# Mutating a minibinder against DegU

The target is the transcriptional regulatory protein DegU, from Pseudomonadota.

Target sequence: MVTAMKILIVDDHPVFRDGISALLTQDSLDAVVLQAGSGAEALMLVNEHADLDVVLLDLMLPGAGGLQVITEVAELRPELPVIMLSSSEDPHDARDAFAHGALGYVPKSSSRYALLSAIKLVLNGELYVPTLVLDAGIDAPATVLAPASAAQEEGIAVLTQRQIEVLRLIGDGCPNKKIATGLGLSEKTVKAHITAIFKALKVANRTQAAAAGRKAGLI

Starting binder: SPRSAITMTFVFNPDIDEDLIDYYIERLESGFDEFFADVPGATAEISVETDENGNKILRVRVEKPGPLTLTEADDFPFYAFHGRRQ

Predicted structure:
Amino acid sequence: MVTAMKILIVDDHPVFRDGISALLTQDSLDAVVLQAGSGAEALMLVNEHADLDVVLLDLMLPGAGGLQVITEVAELRPELPVIMLSSSEDPHDARDAFAHGALGYVPKSSSRYALLSAIKLVLNGELYVPTLVLDAGIDAPATVLAPASAAQEEGIAVLTQRQIEVLRLIGDGCPNKKIATGLGLSEKTVKAHITAIFKALKVANRTQAAAAGRKAGLI
Amino acid sequence: SPRSAITMTFVFNPDIDEDLIDYYIERLESGFDEFFADVPGATAEISVETDENGNKILRVRVEKPGPLTLTEADDFPFYAFHGRRQ
Repeated sequence: MVTAMKILIVDDHPVFRDGISALLTQDSLDAVVLQAGSGAEALMLVNEHADLDVVLLDLMLPGAGGLQVITEVAELRPELPVIMLSSSEDPHDARDAFAHGALGYVPKSSSRYALLSAIKLVLNGELYVPTLVLDAGIDAPATVLAPASAAQEEGIAVLTQRQIEVLRLIGDGCPNKKIATGLGLSEKTVKAHITAIFKALKVANRTQAAAAGRKAGLI
Repeated sequence: SPRSAITMTFVFNPDIDEDLIDYYIERLESGFDEFFADVPGATAEISVETDENGNKILRVRVEKPGPLTLTEADDFPFYAFHGRRQ
């Protein structure tokens, strides 16, 4: 029998804690949620509840602040992951949180799916890094996407539009260098897409990928 | 010799421009090369996949000989996009 995930939310705003608690208990996580309004209360609950799976922690707590709580949780329970859930969208704040041992940073402006993804990814041993670290800056391309056609759901893994383009060139027999030149990408970027294509199609090589793509009507 | 690995994961909405994701990959590749130039045997594997909800998942797996801290792993994406401060 799978036991419910146990999550501690630390934030000094009760309405926010209640909203996140409702989100976490209603859907795919089916979590048991504990709440703390302060760093001191959080540390008491961490000490009392050996079965906590993850802490969601506000950066801007009163007193010593959220960064100090990360350090103190790590001293009590070094294997208890801490994910920041913060109103700050400053990439330096995210970097400081990771430097103190956080395993994820989720801006409060993020979608509910971003938070759920962060929890799942962190529990799977990955760092959840907010896209604000990648900052679209002055030099990033301006992007307006038209609504994309829905991907087919007939047991075919969802590929990006770029990955479908790469798959078509694989089916045409193009080597990676030709694919890279034709799409204006580096070979390393092409390899990243190919790796994802093979995983999504559950194939091991280009010949199998081309065959799977033709069978699925993607190329 | 023992190697350490850390995976950093970025999640984008389904409607993100794929040209922007490709731009990020190329900046991360350049940043890795610069940041780890003096670390023999360090590697980065970068991948993009789509999850069941259409979100784009960008993963950066860093491996190197010896220990790898969260600060070392996280520093290169940060500095690749924001520069180092003195």

All structures and outcomes here are computed predictions, and none has been tested by experiment.

## The first strand and the two helices

Problem. Binder T9 touches target L121 and hydrogen-bonds to E126 and, backbone to backbone, to L127 and V129. Binder F10 rests on target V129, T131 and L134. Would T9→D/F10→W change binding?

Solution. Yes, predicted binding is far weaker, with no reliable placement on the target, so the start remains the running best. Aspartate may repel target E126, or tryptophan may not fit.

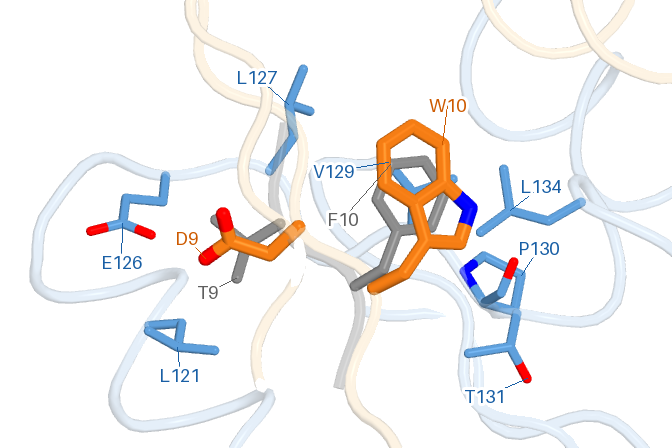
T9→D/F10→W on the earlier pose near target L121, E126, V129 and L134, with old side chains gray, new ones orange and target residues blue. The close-ups each come from a single predicted structure, whose polar contacts are dashed; the text follows the consensus of the predictions, so the two can differ.

Problem. Binder D22 forms a salt bridge with target R162 and a hydrogen bond with H193, while binder F78 lies against target P91, H92 and R95. Is D22→N/F78→T a better binder than the running best?

Solution. No, it is predicted to be poorer and is dropped. The binder shifts, N22 has no lasting contact, and T78 only grazes target V133. Losing the charge, the broad aromatic surface or both could account for this.

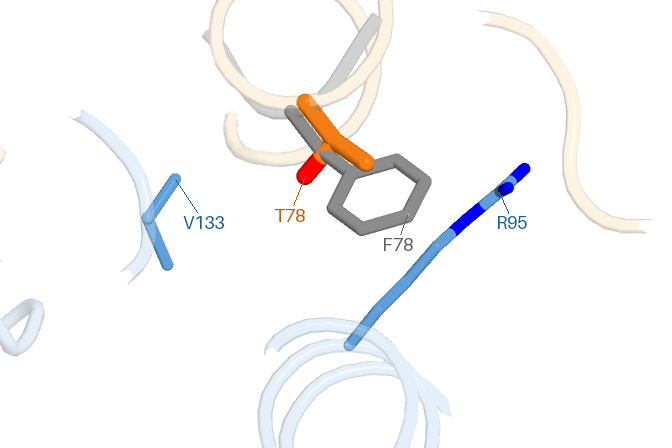
F78→T near target R95 and V133, with the old binder overlaid on the new pose.

Problem. Binder Y23 touches target P141, and binder T50 touches target V158. Suppose Y23→M/T50→Y were present. Would the binder become poorer?

Solution. No, it is modelled as about equally good, and the running best stands. M23 meets target I138, and Y50 spreads over target V158, L159 and T160. Binder E18 and E29 lose hydrogen bonds, perhaps offsetting the added packing.

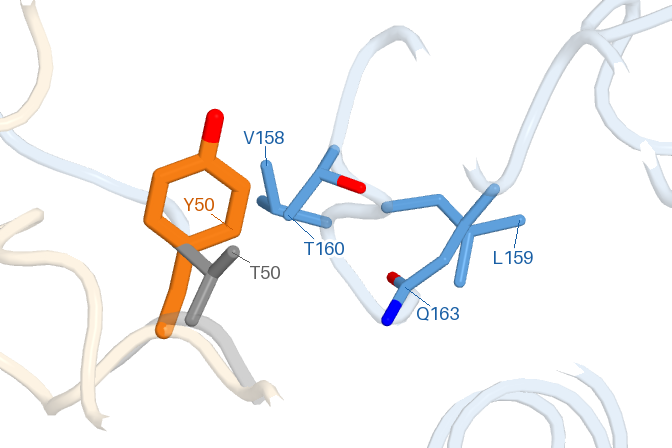
T50→Y beside target V158, L159 and T160.

Problem. Binder F12 sits against target T131 and L134, and binder L70 against target G101, L103 and L127. Is F12→P/L70→R an upgrade or a downgrade?

Solution. A large predicted downgrade, and it is discarded. No dependable complex emerges. Proline could distort the strand, and arginine brings charge to a nonpolar patch, so either might be responsible.

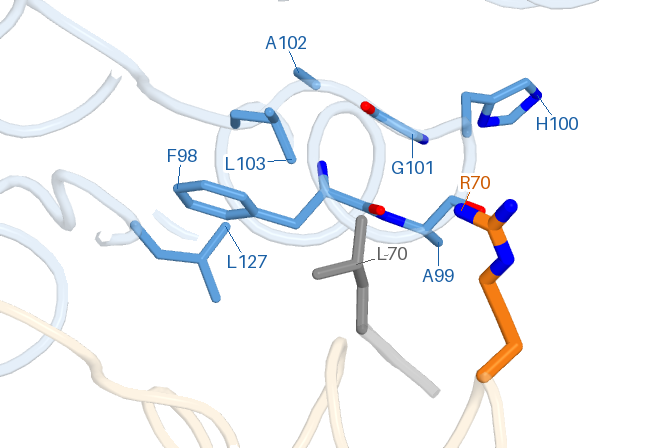
L70→R on the earlier pose, near target F98, L103 and L127.

## Position 10 and the loop beyond the strand

Problem. Binder F10 covers target V129, T131 and L134, while binder E18 hydrogen-bonds to target T160 and the backbone of Q161 and R162. Would F10→T/E18→Y bind any differently?

Solution. No, essentially no differently in the prediction, and neither mutation is kept. In a shifted pose, T10 still touches target T131 and L134 and hydrogen-bonds to the V129 backbone, which may compensate for the missing ring. Y18 finds no steady partner, suggesting that the E18 bonds are dispensable.

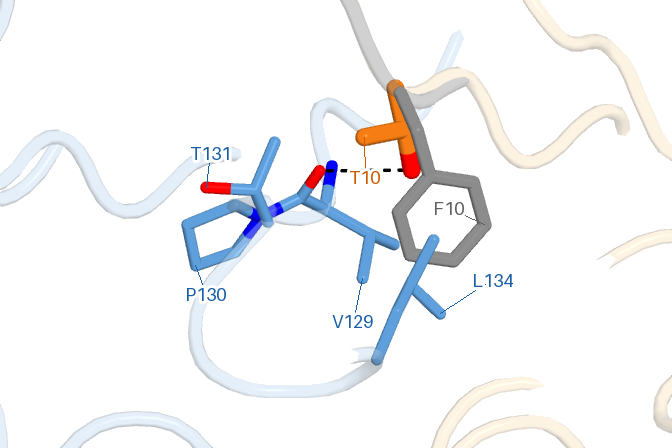
F10→T beside target V129, T131 and L134.

Problem. The variant F10→Y/D15→Q adds a hydroxyl to the ring facing target V129, T131 and L134, and changes a binder loop residue with no regular contact. Is it the better binder?

Solution. No, it is predicted to be far poorer and is set aside. Its placement is uncertain. The hydroxyl may be hard to accommodate against those target residues, though the loop mutation could also contribute.

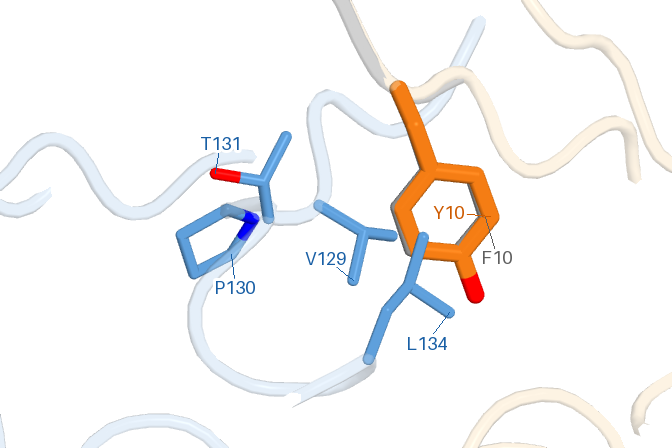
F10→Y on the earlier pose, near target V129, T131 and L134.

Problem. Binder D15 has no consistent partner, and I25, in the first helix, leans on target T189. With D15→W/I25→A, would binding suffer?

Solution. No, computed binding is about as good as before, and the running best is unchanged. The pose moves, W15 brushes target A146, and A25 loses steady contact. The packing of I25 therefore seems to matter little.

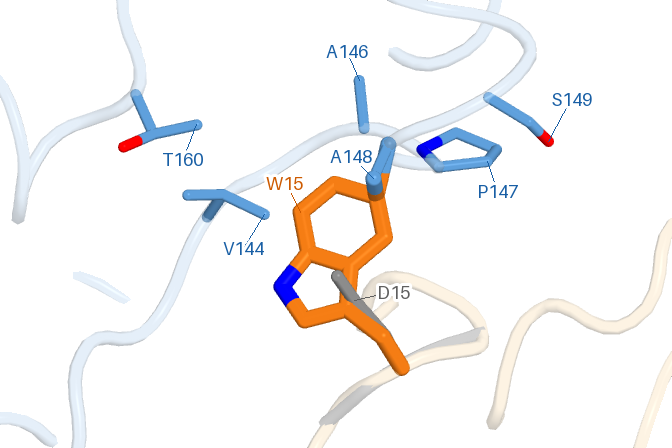
D15→W near target V144, A146 and P147, with the old binder overlaid on the new pose.

Problem. Binder I16 lies in the loop without a stable contact, whereas F10 presses on target V129, T131 and L134. Is F10→L/I16→Y an upgrade or a downgrade?

Solution. A steep downgrade in predicted binding, so it is not kept. There is no trustworthy pose to explain why. Threonine is tolerated at position 10 in another variant, so losing the ring is an incomplete explanation. Leucine's shape may fit badly, or Y16 may disturb the binder's fold.

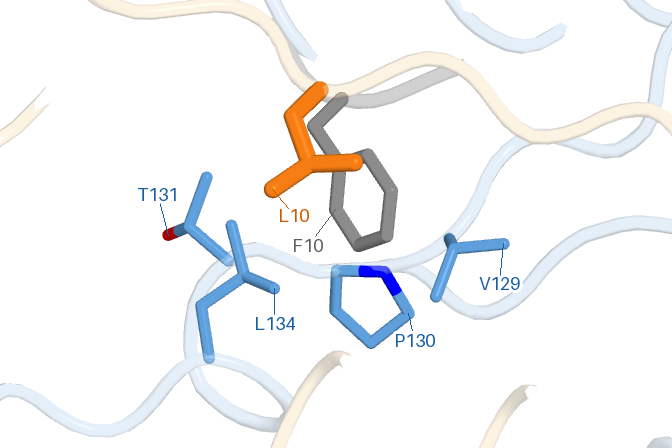
F10→L on the earlier pose, near target V129, T131 and L134.

## The strand pairing and the second helix

Problem. Binder T9 pairs with the target strand beside L121 and E126, and binder L70 meets target G101, L103 and L127. Would T9→Y/L70→W alter binding?

Solution. Yes, the variant is expected to bind far more weakly and is rejected. It has no convincing pose. Both positions lie by target L127, where there may be too little room for large rings.

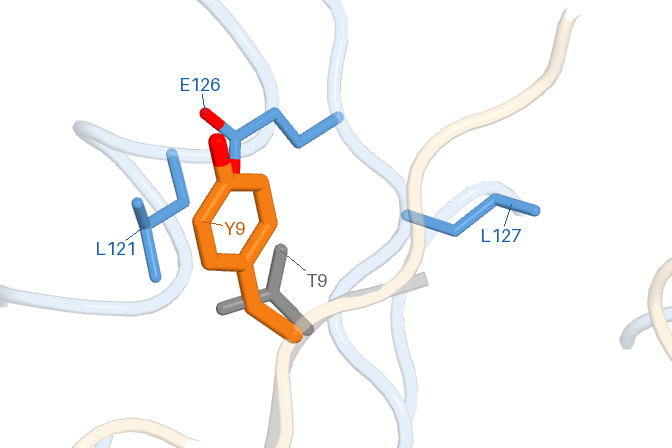
T9→Y on the earlier pose, near target L121, E126 and L127.

Problem. Binder P77, in the second helix, just reaches target V133, and binder R85 has no steady contact. Does P77→L/R85→N make a better binder?

Solution. Yes, it is predicted to be better and becomes the running best. The pose shifts, L77 settles on target V129, and binder D74 gains contact with target R95, although some packing by binder M8 and F10 is lost. N85 remains unengaged. Leucine plausibly adds nonpolar contact and suits a helix better than proline, but its effect is not separated from that of N85.

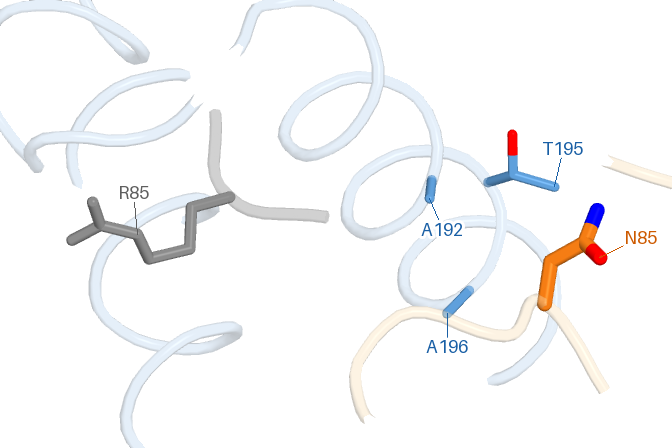
R85→N near target A192, T195 and A196, with the old binder overlaid on the new pose.

Problem. Binder I6 rests on target L127, while binder M8 now only skims target L127 and V129. Suppose I6→Y/M8→I were present. Would the binder be poorer?

Solution. Yes, far poorer by prediction, and both mutations are dropped. No clear binding mode remains. Tyrosine may crowd target L127, or branched isoleucine may not fit where flexible methionine does.

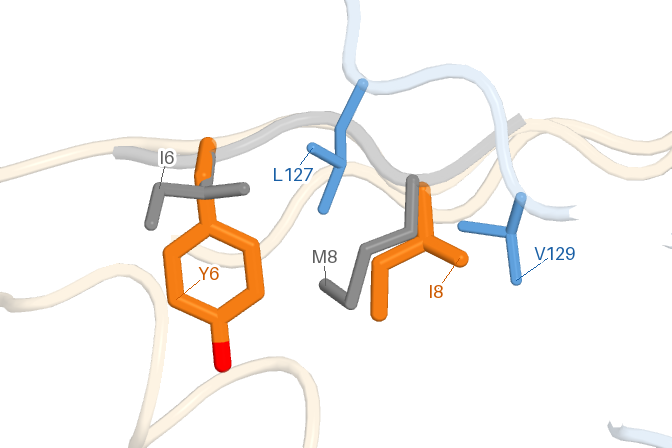
I6→Y/M8→I on the earlier pose, near target L127 and V129.

Problem. Binder T9 still touches target L121 and hydrogen-bonds to E126, and binder L70 still meets target G101, L103 and L127. Is T9→A/L70→T an upgrade or a downgrade?

Solution. Neither; it is a predicted sideways move and is not adopted. In a shifted pose, A9 keeps the backbone bonds to target L127 and V129, and T70 hydrogen-bonds to the backbone of target F98. Strand pairing seems to matter more than the threonine hydroxyl at position 9.

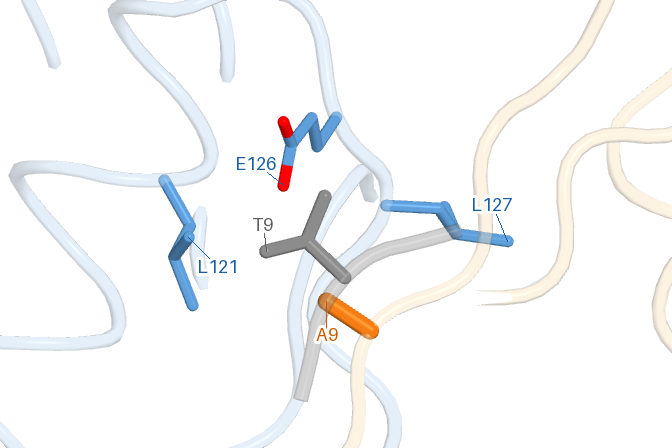
T9→A beside target L121, E126 and L127.

## The helices and their neighbours

Problem. Binder Y24 lies on target L134 and hydrogen-bonds to D135, while binder A80 has no persistent contact. Is Y24→F/A80→Y better than the running best?

Solution. No, modelled binding is far poorer, and the variant is discarded. It cannot be placed with confidence. Phenylalanine lacks the hydroxyl for bonding to target D135, and a bulky Y80 might disrupt the binder's own packing.

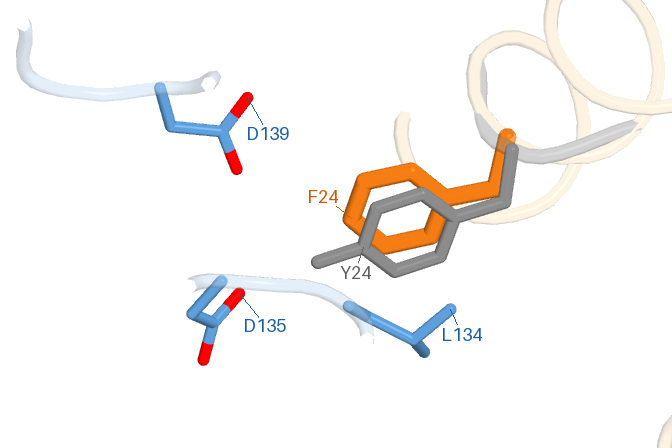
Y24→F on the earlier pose, near target L134, D135 and D139.

Problem. Binder D51 hydrogen-bonds to target Y113, and binder E72 forms a salt bridge with target K188. Would D51→N/E72→D bind any differently?

Solution. Yes, more weakly according to the prediction, so the running best holds. The pose changes, and N51 retains the bond to target Y113, but D72 has no stable partner. The shorter acid may fall short of target K188, though an effect of N51 cannot be excluded.

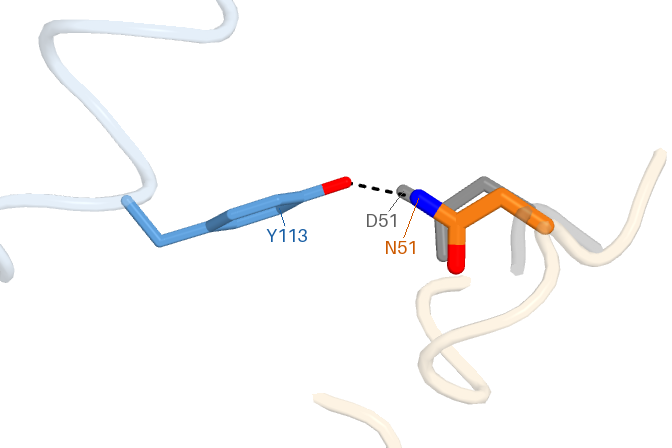
D51→N near target Y113, with the old binder overlaid on the new pose.

Problem. Binder T9 sits by target L121 and E126, and binder L70 by target G101, L103 and L127. Would T9→A/L70→I make the binder poorer?

Solution. No, it is predicted to be better, and both mutations carry forward. With the pose adjusted, A9 touches target L121 and keeps the strand pairing, while I70 nestles against target F98, L103 and L127. This variant differs from T9→A/L70→T only at position 70, so isoleucine is favored over threonine there, probably because it suits the nonpolar patch.

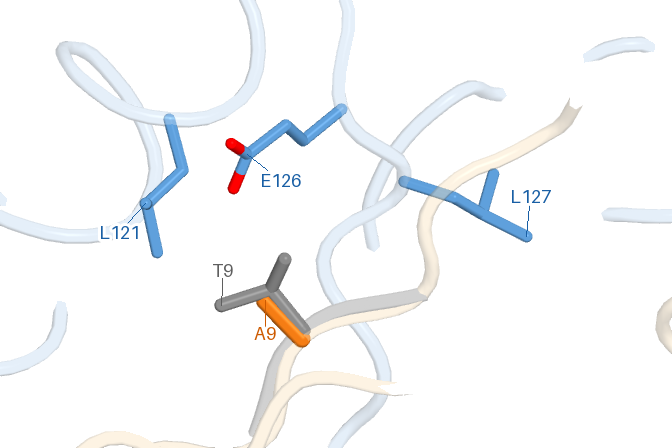
T9→A near target L121, E126 and L127, with the old binder overlaid on the new pose.

Problem. Binder E26 now hydrogen-bonds to target T189. Binder D74 touches target F98 and forms a salt bridge with R95. Is E26→L/D74→M an upgrade or a downgrade?

Solution. A predicted upgrade, and it becomes the running best. The binder shifts, M74 lies against target F98 without the salt bridge, and L26 has no steady contact. Binder F10 regains target T131. Methionine may be a better neighbour than a charged group for the aromatic ring, although L26 could help indirectly.

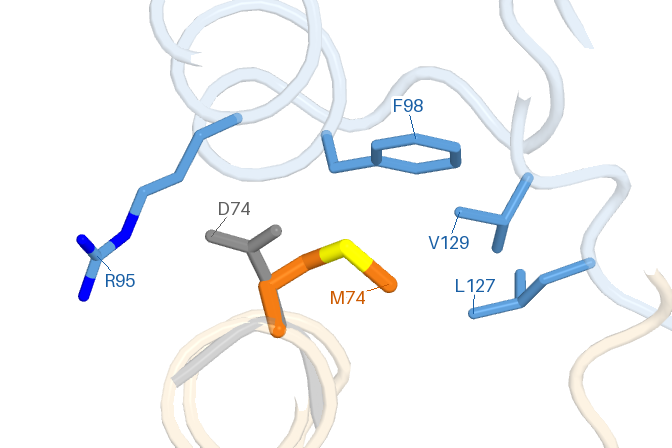
D74→M near target R95 and F98, with the old binder overlaid on the new pose.

## The whole interface

The overall best design carries T9→A/E26→L/L70→I/D74→M/P77→L/R85→N. It is predicted to bind far better than the start, with a confidently modelled interface.

Final binder: SPRSAITMAFVFNPDIDEDLIDYYILRLESGFDEFFADVPGATAEISVETDENGNKILRVRVEKPGPLTITEAMDFLFYAFHGRNQ

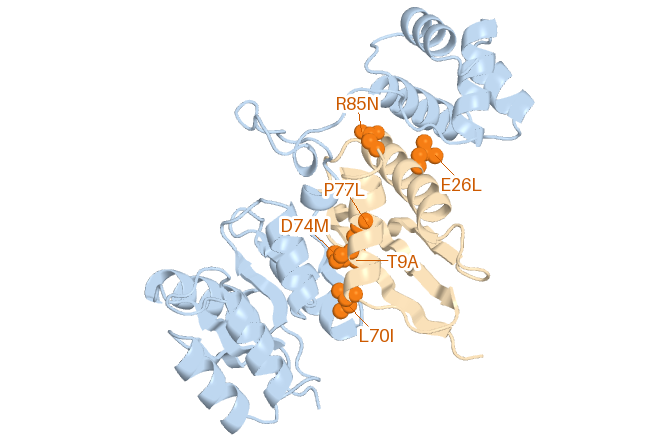
The final complex, with the target pale blue, the binder pale orange and side chains that differ from the start as orange spheres.

The predictions favor a binder strand whose backbone, at positions 7 and 9, pairs with target L127 and V129. Nonpolar binder residues I6, M8, F10 and F12 cover target L127, V129, T131 and L134, and binder Y24 and F81 also meet L134. Small side chains suit position 9, and phenylalanine suits position 10, with threonine tolerated.

On the second helix, they favor nonpolar I70, M74 and L77 against target F98, L127 and V129, and aromatic F78 against target P91, R95 and V133. Salt bridges join binder R59 to target E126 and binder D75 to target R95. Most of the first helix's initial contacts appear expendable.

The predictions disfavor variants with charge or large rings at binder positions 9 and 70, tryptophan, tyrosine or leucine at 10, or proline at 12, as well as I6→Y/M8→I and Y24→F/A80→Y. Since every mutation comes paired with another, these are cautions about combinations rather than verdicts on single residues.